Designing a minibinder against PTS system fructose-like EIIB component 3

Our target was fructose-like EIIB component 3, from the sugar phosphotransferase system (PTS) of Enterobacteriaceae. Its site combined a hydrophobic patch with several charged residues.

Target sequence: MAYLVAVTACVSGVAHTYMAAERLEKLCLLEKWGVSIETQGALGTENRLADEDIRRADVALLITDIELAGAERFEHCRYVQCSIYAFLREPQRVMSAVRKVLSAPQQTHLILE

Starting minibinder, 76 residues: RSVEDVEDGRELLRLMREAFRYLYRFLPRRLRELLERFFREVGEERLFEEDRESRRRLFRRYPDVRDFFDDWLRFR

Structure prediction before any mutation:
């Protein structure tokens, strides 16, 4: 069973950051993947990822419209990065990219447009 | 689509309640309190009974609430 860590991040306090977190939680449930989700919004960071969880994760998913606080934490992870808009509009495309990175050579960093 | 463009007040209220129920666990406390204050001060009856122009004027006074629900409607 795969374990995913994720960050959703935006500069504003509007709904889409939290919609992305909710939708990812549901999609991971369907995939039977474990997931931990940090949100970074205008009011600060919620559910900050523990260093242990980042180290044990099989892949990271960075759903962000901004430069992440603590982005260096993911330097040695496999990861996929996309905008919040891309995730909310085409979640299947993002989840397919995550599956590809899970099976790829070590330290694959995939940025979706 | 904006909350300002929803003609039926019952539909608007249902959509707003749906958003709050789905997202509650993920919202920062300050955003939850803003939305709760909006519903308390405005009242569901006012949203239900007012015409669209009156609701537009209302949302101009609560731009953060309008923006939140516009996002919800856009991506729901």
């Amino acid at each position: 069973m795969a374990y995913l860590v994720a960050v959703t991040a935006c500069v504003s306090g509007v709904a889409h950051t939290y919609m992305a977190a909710e939708r990812l939680e549901k999609l991971c449930l369907l995939e039977k993947w474990g997931v931990s989700i940090e949100t970074q919004g205008a009011l600060g960071t919620e559910n900050r990822l523990a260093d242990e969880d980042i180290r044990r994760a099989d892949v990271a998913l960075l759903i962000t419209d901004i430069e992440l606080a603590g982005a260096e934490r993911f330097e040695h992870c496999r990861y996929v990065q996309c905008s919040i808009y891309a995730f909310l509009r085409e979640p299947q495309r993002v989840m397919s990219a995550v599956r590809k990175v899970l099976s790829a050579p070590q330290q694959t960093h995939l940025i979706l447009e | 689509r904006s909350v300002e463009d929803v003609e039926d007040g019952r539909e608007l209220l249902r959509l707003m309640r749906e958003a709050f129920r789905y997202l509650y666990r993920f919202l920062p406390r300050r955003l939850r309190e803003l939305l709760e204050r909006f519903f308390r001060e405005v009242g569901e009856e006012r949203l239900f009974e007012e015409d669209r122009e009156s609701r537009r004027r209302l949302f101009r006074r609560y731009p953060d609430v309008r923006d939140f629900f516009d996002d919800w409607l856009r991506f729901r």

On the target, V14, A15, Y18, M19, L43 and L88 offered nonpolar surface, while H16, E22, E25, E46 and R89 offered polar partners. All the structures and outcomes here were computed, not measured. Each mutant carried replacements in the binder and was compared with the parent, meaning the best design up to that point.

1. F26M+D71Y strongly disfavored predicted binding. F26 had rested against target A21, E22 and E25, and D71 had hydrogen-bonded to target A15 and H16. The mutant had no reliable placement, and either replacement could have been responsible.

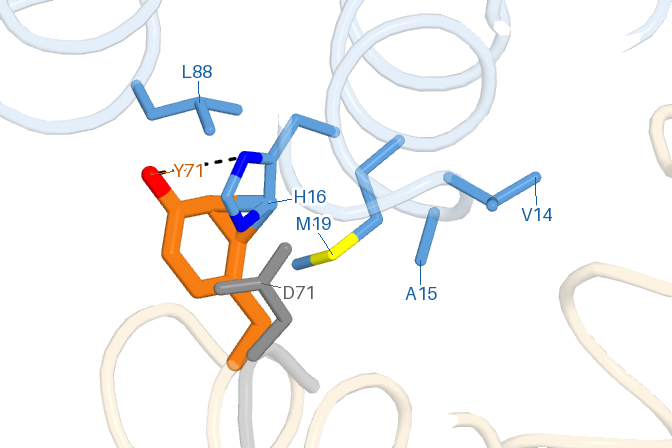
D71Y near target A15 and H16, with the old side chain gray, the new one orange and target residues blue. In every panel, a dashed line is a polar contact in that particular model; the text follows the consensus of the predictions, so the two can differ.

2. Predicted binding strength for L23M+R74E was far higher, making it the parent. M23 kept leucine's contact with target M19 and added Y18, while position 74 began to graze target H16. Binder R25 and F26 gained backbone hydrogen bonds, although D71 lost some bonds. Flexible methionine may have seated the first helix better, but its effect was not isolated.

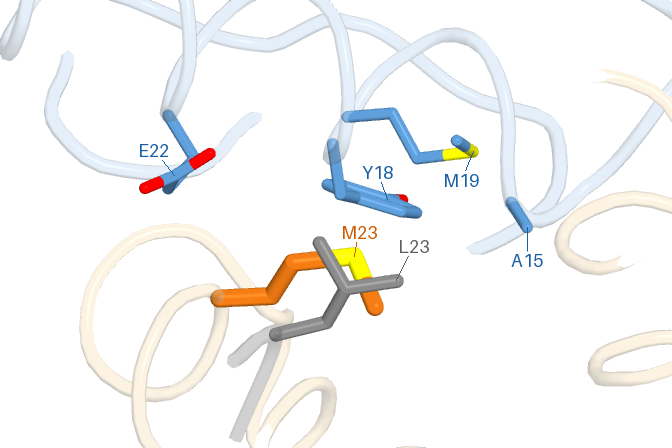
L23M beside target Y18 and M19.

3. F26K+W72M was expected to bind far worse. F26 had by now reached target I37, and W72 had covered target M19. No dependable complex emerged, plausibly because two large aromatic surfaces were gone.

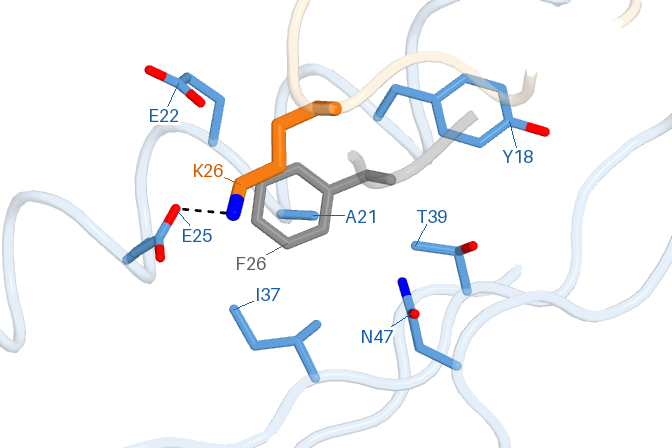
F26K among target A21, E22, E25 and I37.

4. The computed affinity of P28Y+L31M was much lower than the parent's. Both original residues had touched target Y18, and P28 also met target L43. The binding geometry became uncertain; perhaps proline had held the binder's loop in shape.

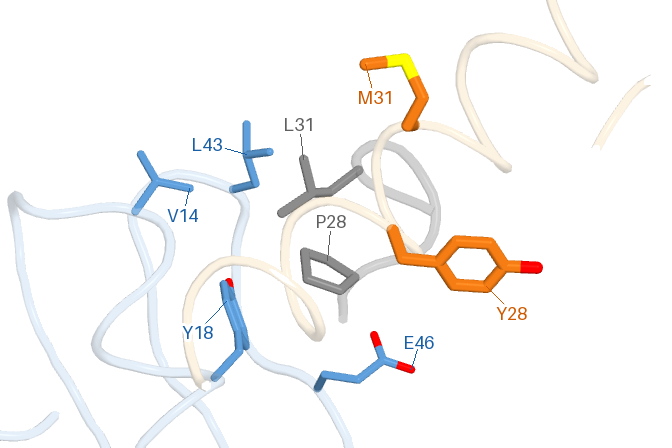
P28Y+L31M laid onto the parent's pose, near target Y18 and L43.

5. Following D71S+W72L, the modelled complex was about equally stable, and the parent stayed. Serine hydrogen-bonded to the backbone of target A15, leucine still met target M19, and binder E74 gained a hydrogen bond to target H16. Smaller side chains of related character apparently sufficed.

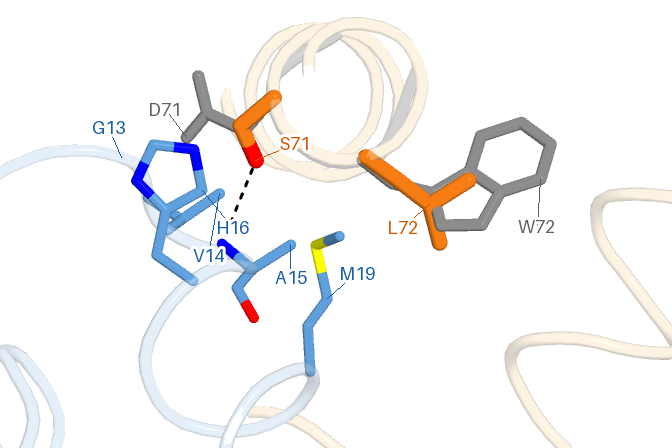
D71S+W72L beside target A15, H16 and M19.

6. F68G+F75Y weighed heavily against predicted binding, leaving no trustworthy arrangement. F68 had covered target V14 and A15, while F75 had nestled among target H16, M19, Y85, L88 and R89. Glycine removed a ring and may have loosened the helix, and tyrosine added a hydroxyl to accommodate.

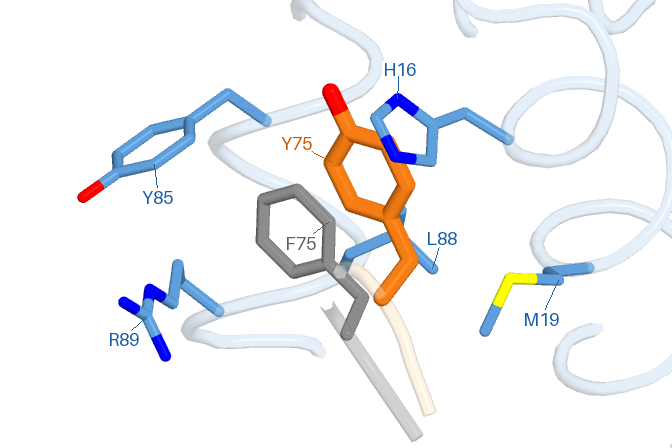
F75Y laid onto the parent's pose, near target M19, Y85 and L88.

7. Computed binding strength for M23F+D71Y fell far below the parent's. M23 had lain against target Y18 and M19, and D71 close to the target backbone around V14. Bulky rings may have crowded these spots, though no reliable structure showed it.

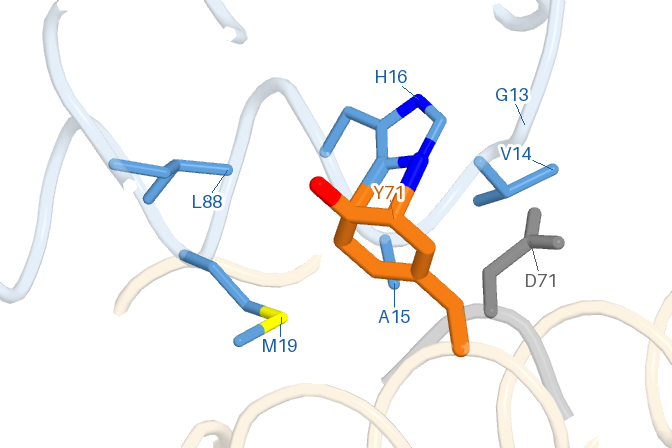
D71Y beside target G13, V14, A15 and H16.

8. F26R+P28I was predicted to bind much worse and could not be placed with confidence. It removed both the ring against target A21 and I37 and the proline against target Y18 and L43. Nearby target glutamates apparently offered arginine too little in return.

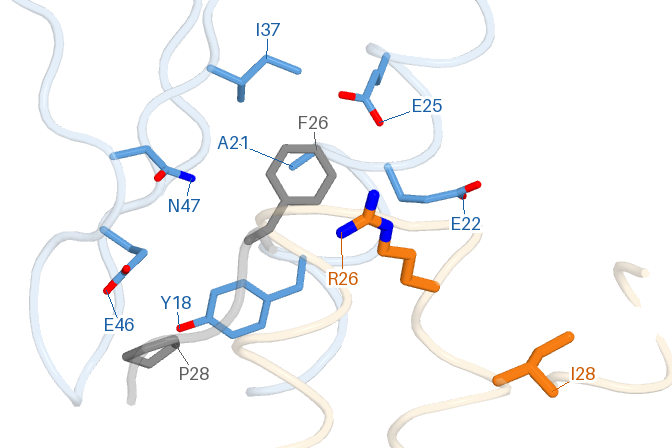
F26R+P28I laid onto the parent's pose, near target Y18, E25 and I37.

9. The modelled affinity of R32D+F68V was far lower, with no convincing binding geometry. R32 had formed a salt bridge with target E46, which aspartate would tend to repel. Valine also offered less surface to target V14 and A15.

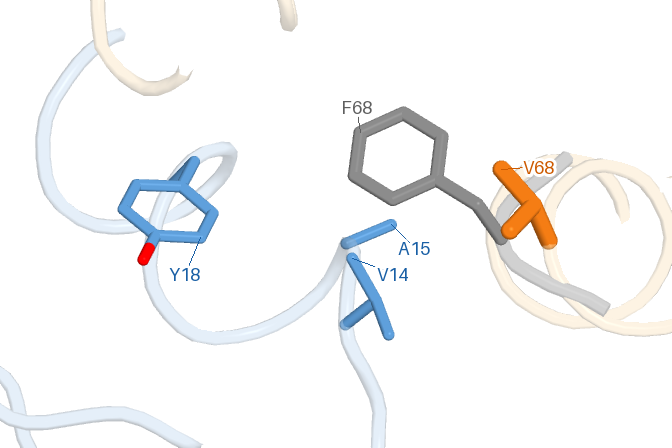
F68V beside target V14, A15 and Y18.

10. Following D64R+R76Q, the predicted complex was more stable, and this mutant became the parent. Position 64 gained a glancing contact with target V14, and position 76 lost one with target M19. Binder M23, F26 and P28 packed more widely, but backbone hydrogen bonds and the R32 salt bridge disappeared. These contacts did not clearly explain the gain.

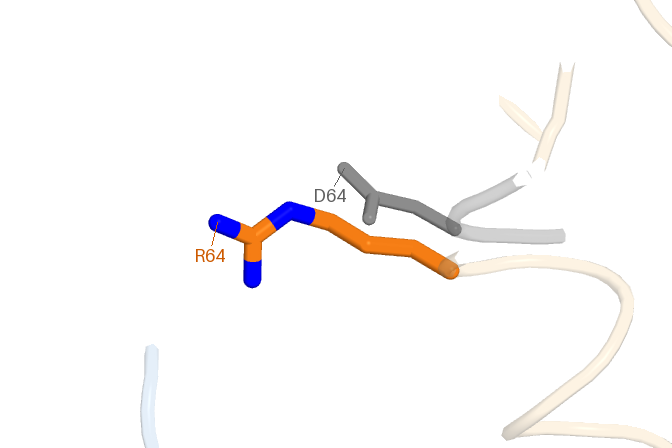
D64R, with no target residue close enough to be drawn.

11. R25T+F68W disfavored computed binding. Threonine gave up the salt bridge to target E25 and only brushed target E22. Tryptophan kept phenylalanine's contacts with target V14 and A15, so the lost charge pair seemed the likelier cause.

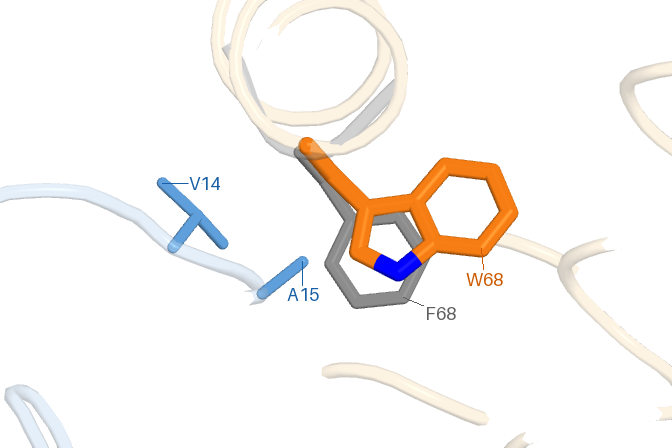
F68W beside target V14 and A15.

12. Predicted binding strength for M23D+E74H was far lower, and its placement was unresolved. M23 had contacted target A15, Y18 and M19, while E74 had hydrogen-bonded to target H16. Burying aspartate in that nonpolar patch would probably have been costly.

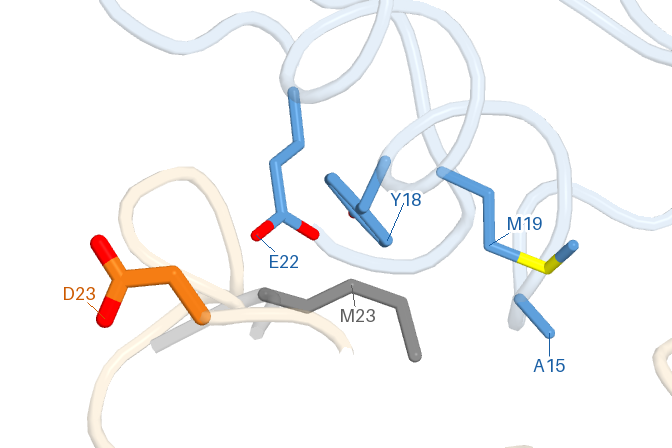
M23D among target A15, Y18 and M19.

13. F26A+D71L was expected to bind far worse and gave no credible complex. Alanine lacked the ring that had spanned target Y18, A21, E22, E25 and I37. Leucine's side chain could not replace aspartate's hydrogen bonds to the target backbone.

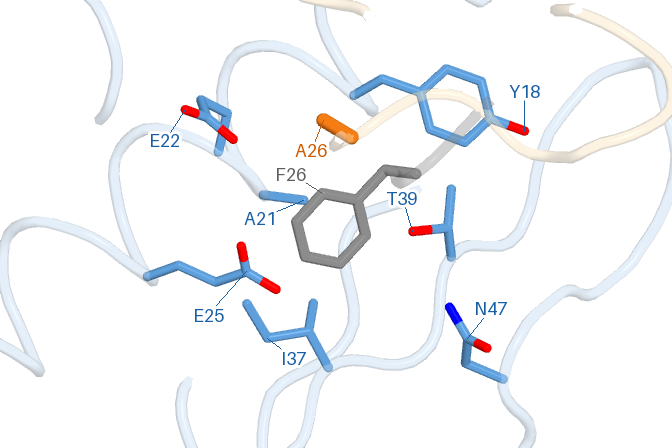
F26A among target Y18, A21, E25 and I37.

14. The computed affinity of R64V+F75V was lower than the parent's. Position 64 still only skimmed target V14, whereas V75 kept target M19 and L88 but lost H16, Y85 and R89. That shrunken footprint probably explained the decline.

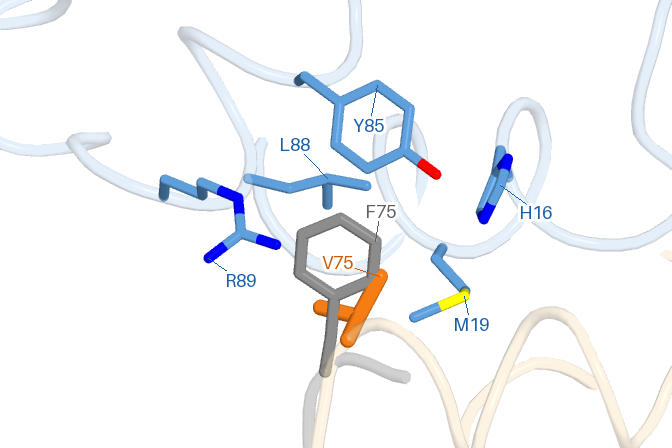
F75V near target H16, M19, Y85, L88 and R89.

15. Following Y22R+F75W, the modelled complex was more stable, giving a new parent. R22 lay against target E22, as tyrosine had, and W75 kept target M19, Y85, L88 and R89 but not H16. The binder's R32 salt bridge and the R25 and F26 backbone hydrogen bonds returned, while some packing was lost. A broader ring or better charge matching may have helped.

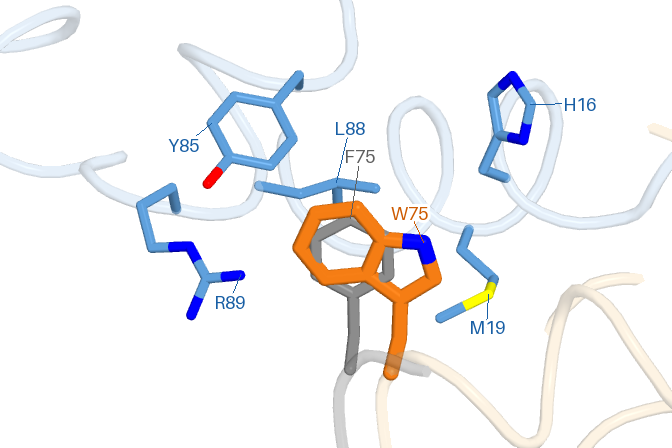
F75W among target M19, Y85, L88 and R89.

16. R22G+F26R strongly disfavored predicted binding. R26 still met target A21 and I37 and even formed a salt bridge with target E25. However, both positions lost packing against target E22, and binder R32 lost its salt bridge. Glycine may also have destabilized the helix.

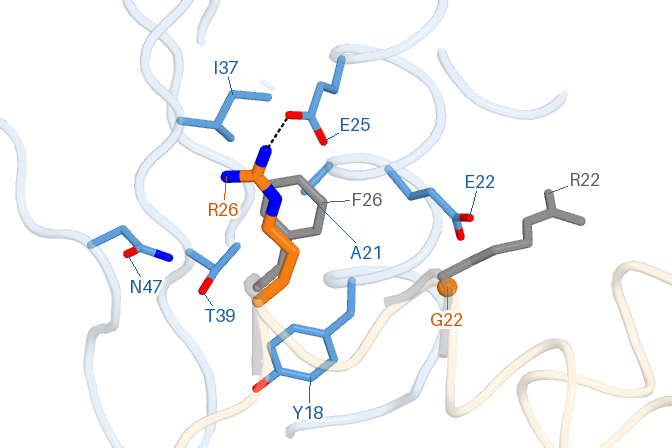
R22G+F26R near target A21, E22, E25 and I37.

17. Computed binding strength for L27H+R64M was far below the parent's. H27 still touched target Y18, but position 64 left target L43, the binder shifted, and D71 lost hydrogen bonds to target H16. A more polar residue at 27 may have disturbed the fit.

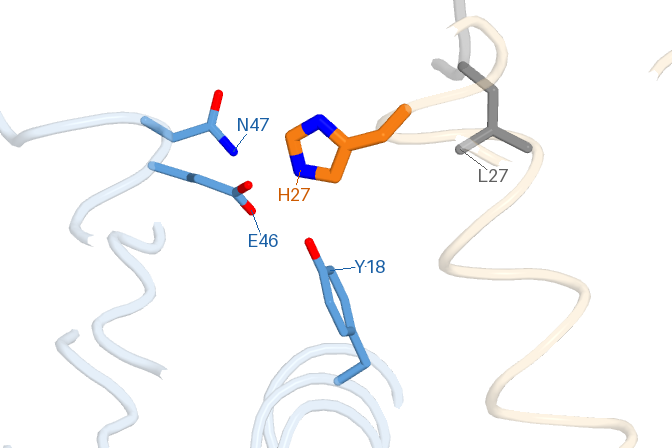
L27H near target Y18, E46 and N47, with the old binder laid onto the new pose.

The best design was therefore mutant 15, which carried Y22R+L23M+D64R+R74E+F75W+R76Q and was predicted to bind far better than the start.

Final sequence: RSVEDVEDGRELLRLMREAFRRMYRFLPRRLRELLERFFREVGEERLFEEDRESRRRLFRRYPRVRDFFDDWLEWQ

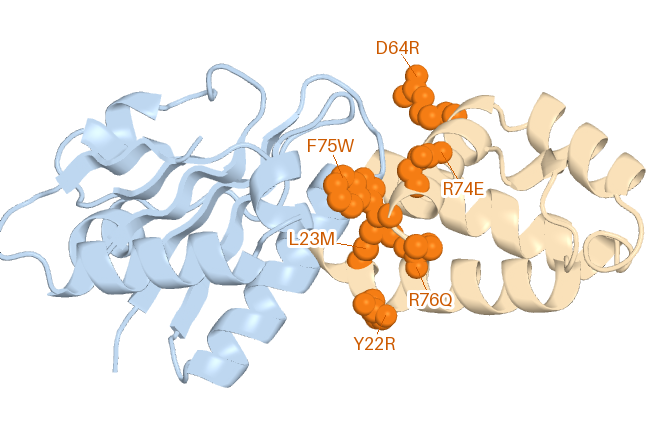
The final complex, with the target pale blue, the binder pale orange and side chains differing from the start as orange spheres.

So what did this target want? The predictions favored a hydrophobic center: binder M23, L27, P28 and L31 around target Y18, F26 against target A21 and I37, F68 over target V14 and A15, and a large aromatic at 75 against target M19, Y85 and L88. Around it, they favored arginines at binder positions 22, 25 and 32, facing target E22, E25 and E46. Binder position 71 suited a small hydrogen-bonding residue, aspartate or serine, and 72 accepted tryptophan or leucine.

Because replacements came in pairs, these individual preferences remained inferences. With that caution, the predictions argued against losing binder F26 or P28, shrinking 68 or 75, putting aspartate or phenylalanine at 23, putting tyrosine or leucine at 71, and breaking the salt bridges to the target's glutamates.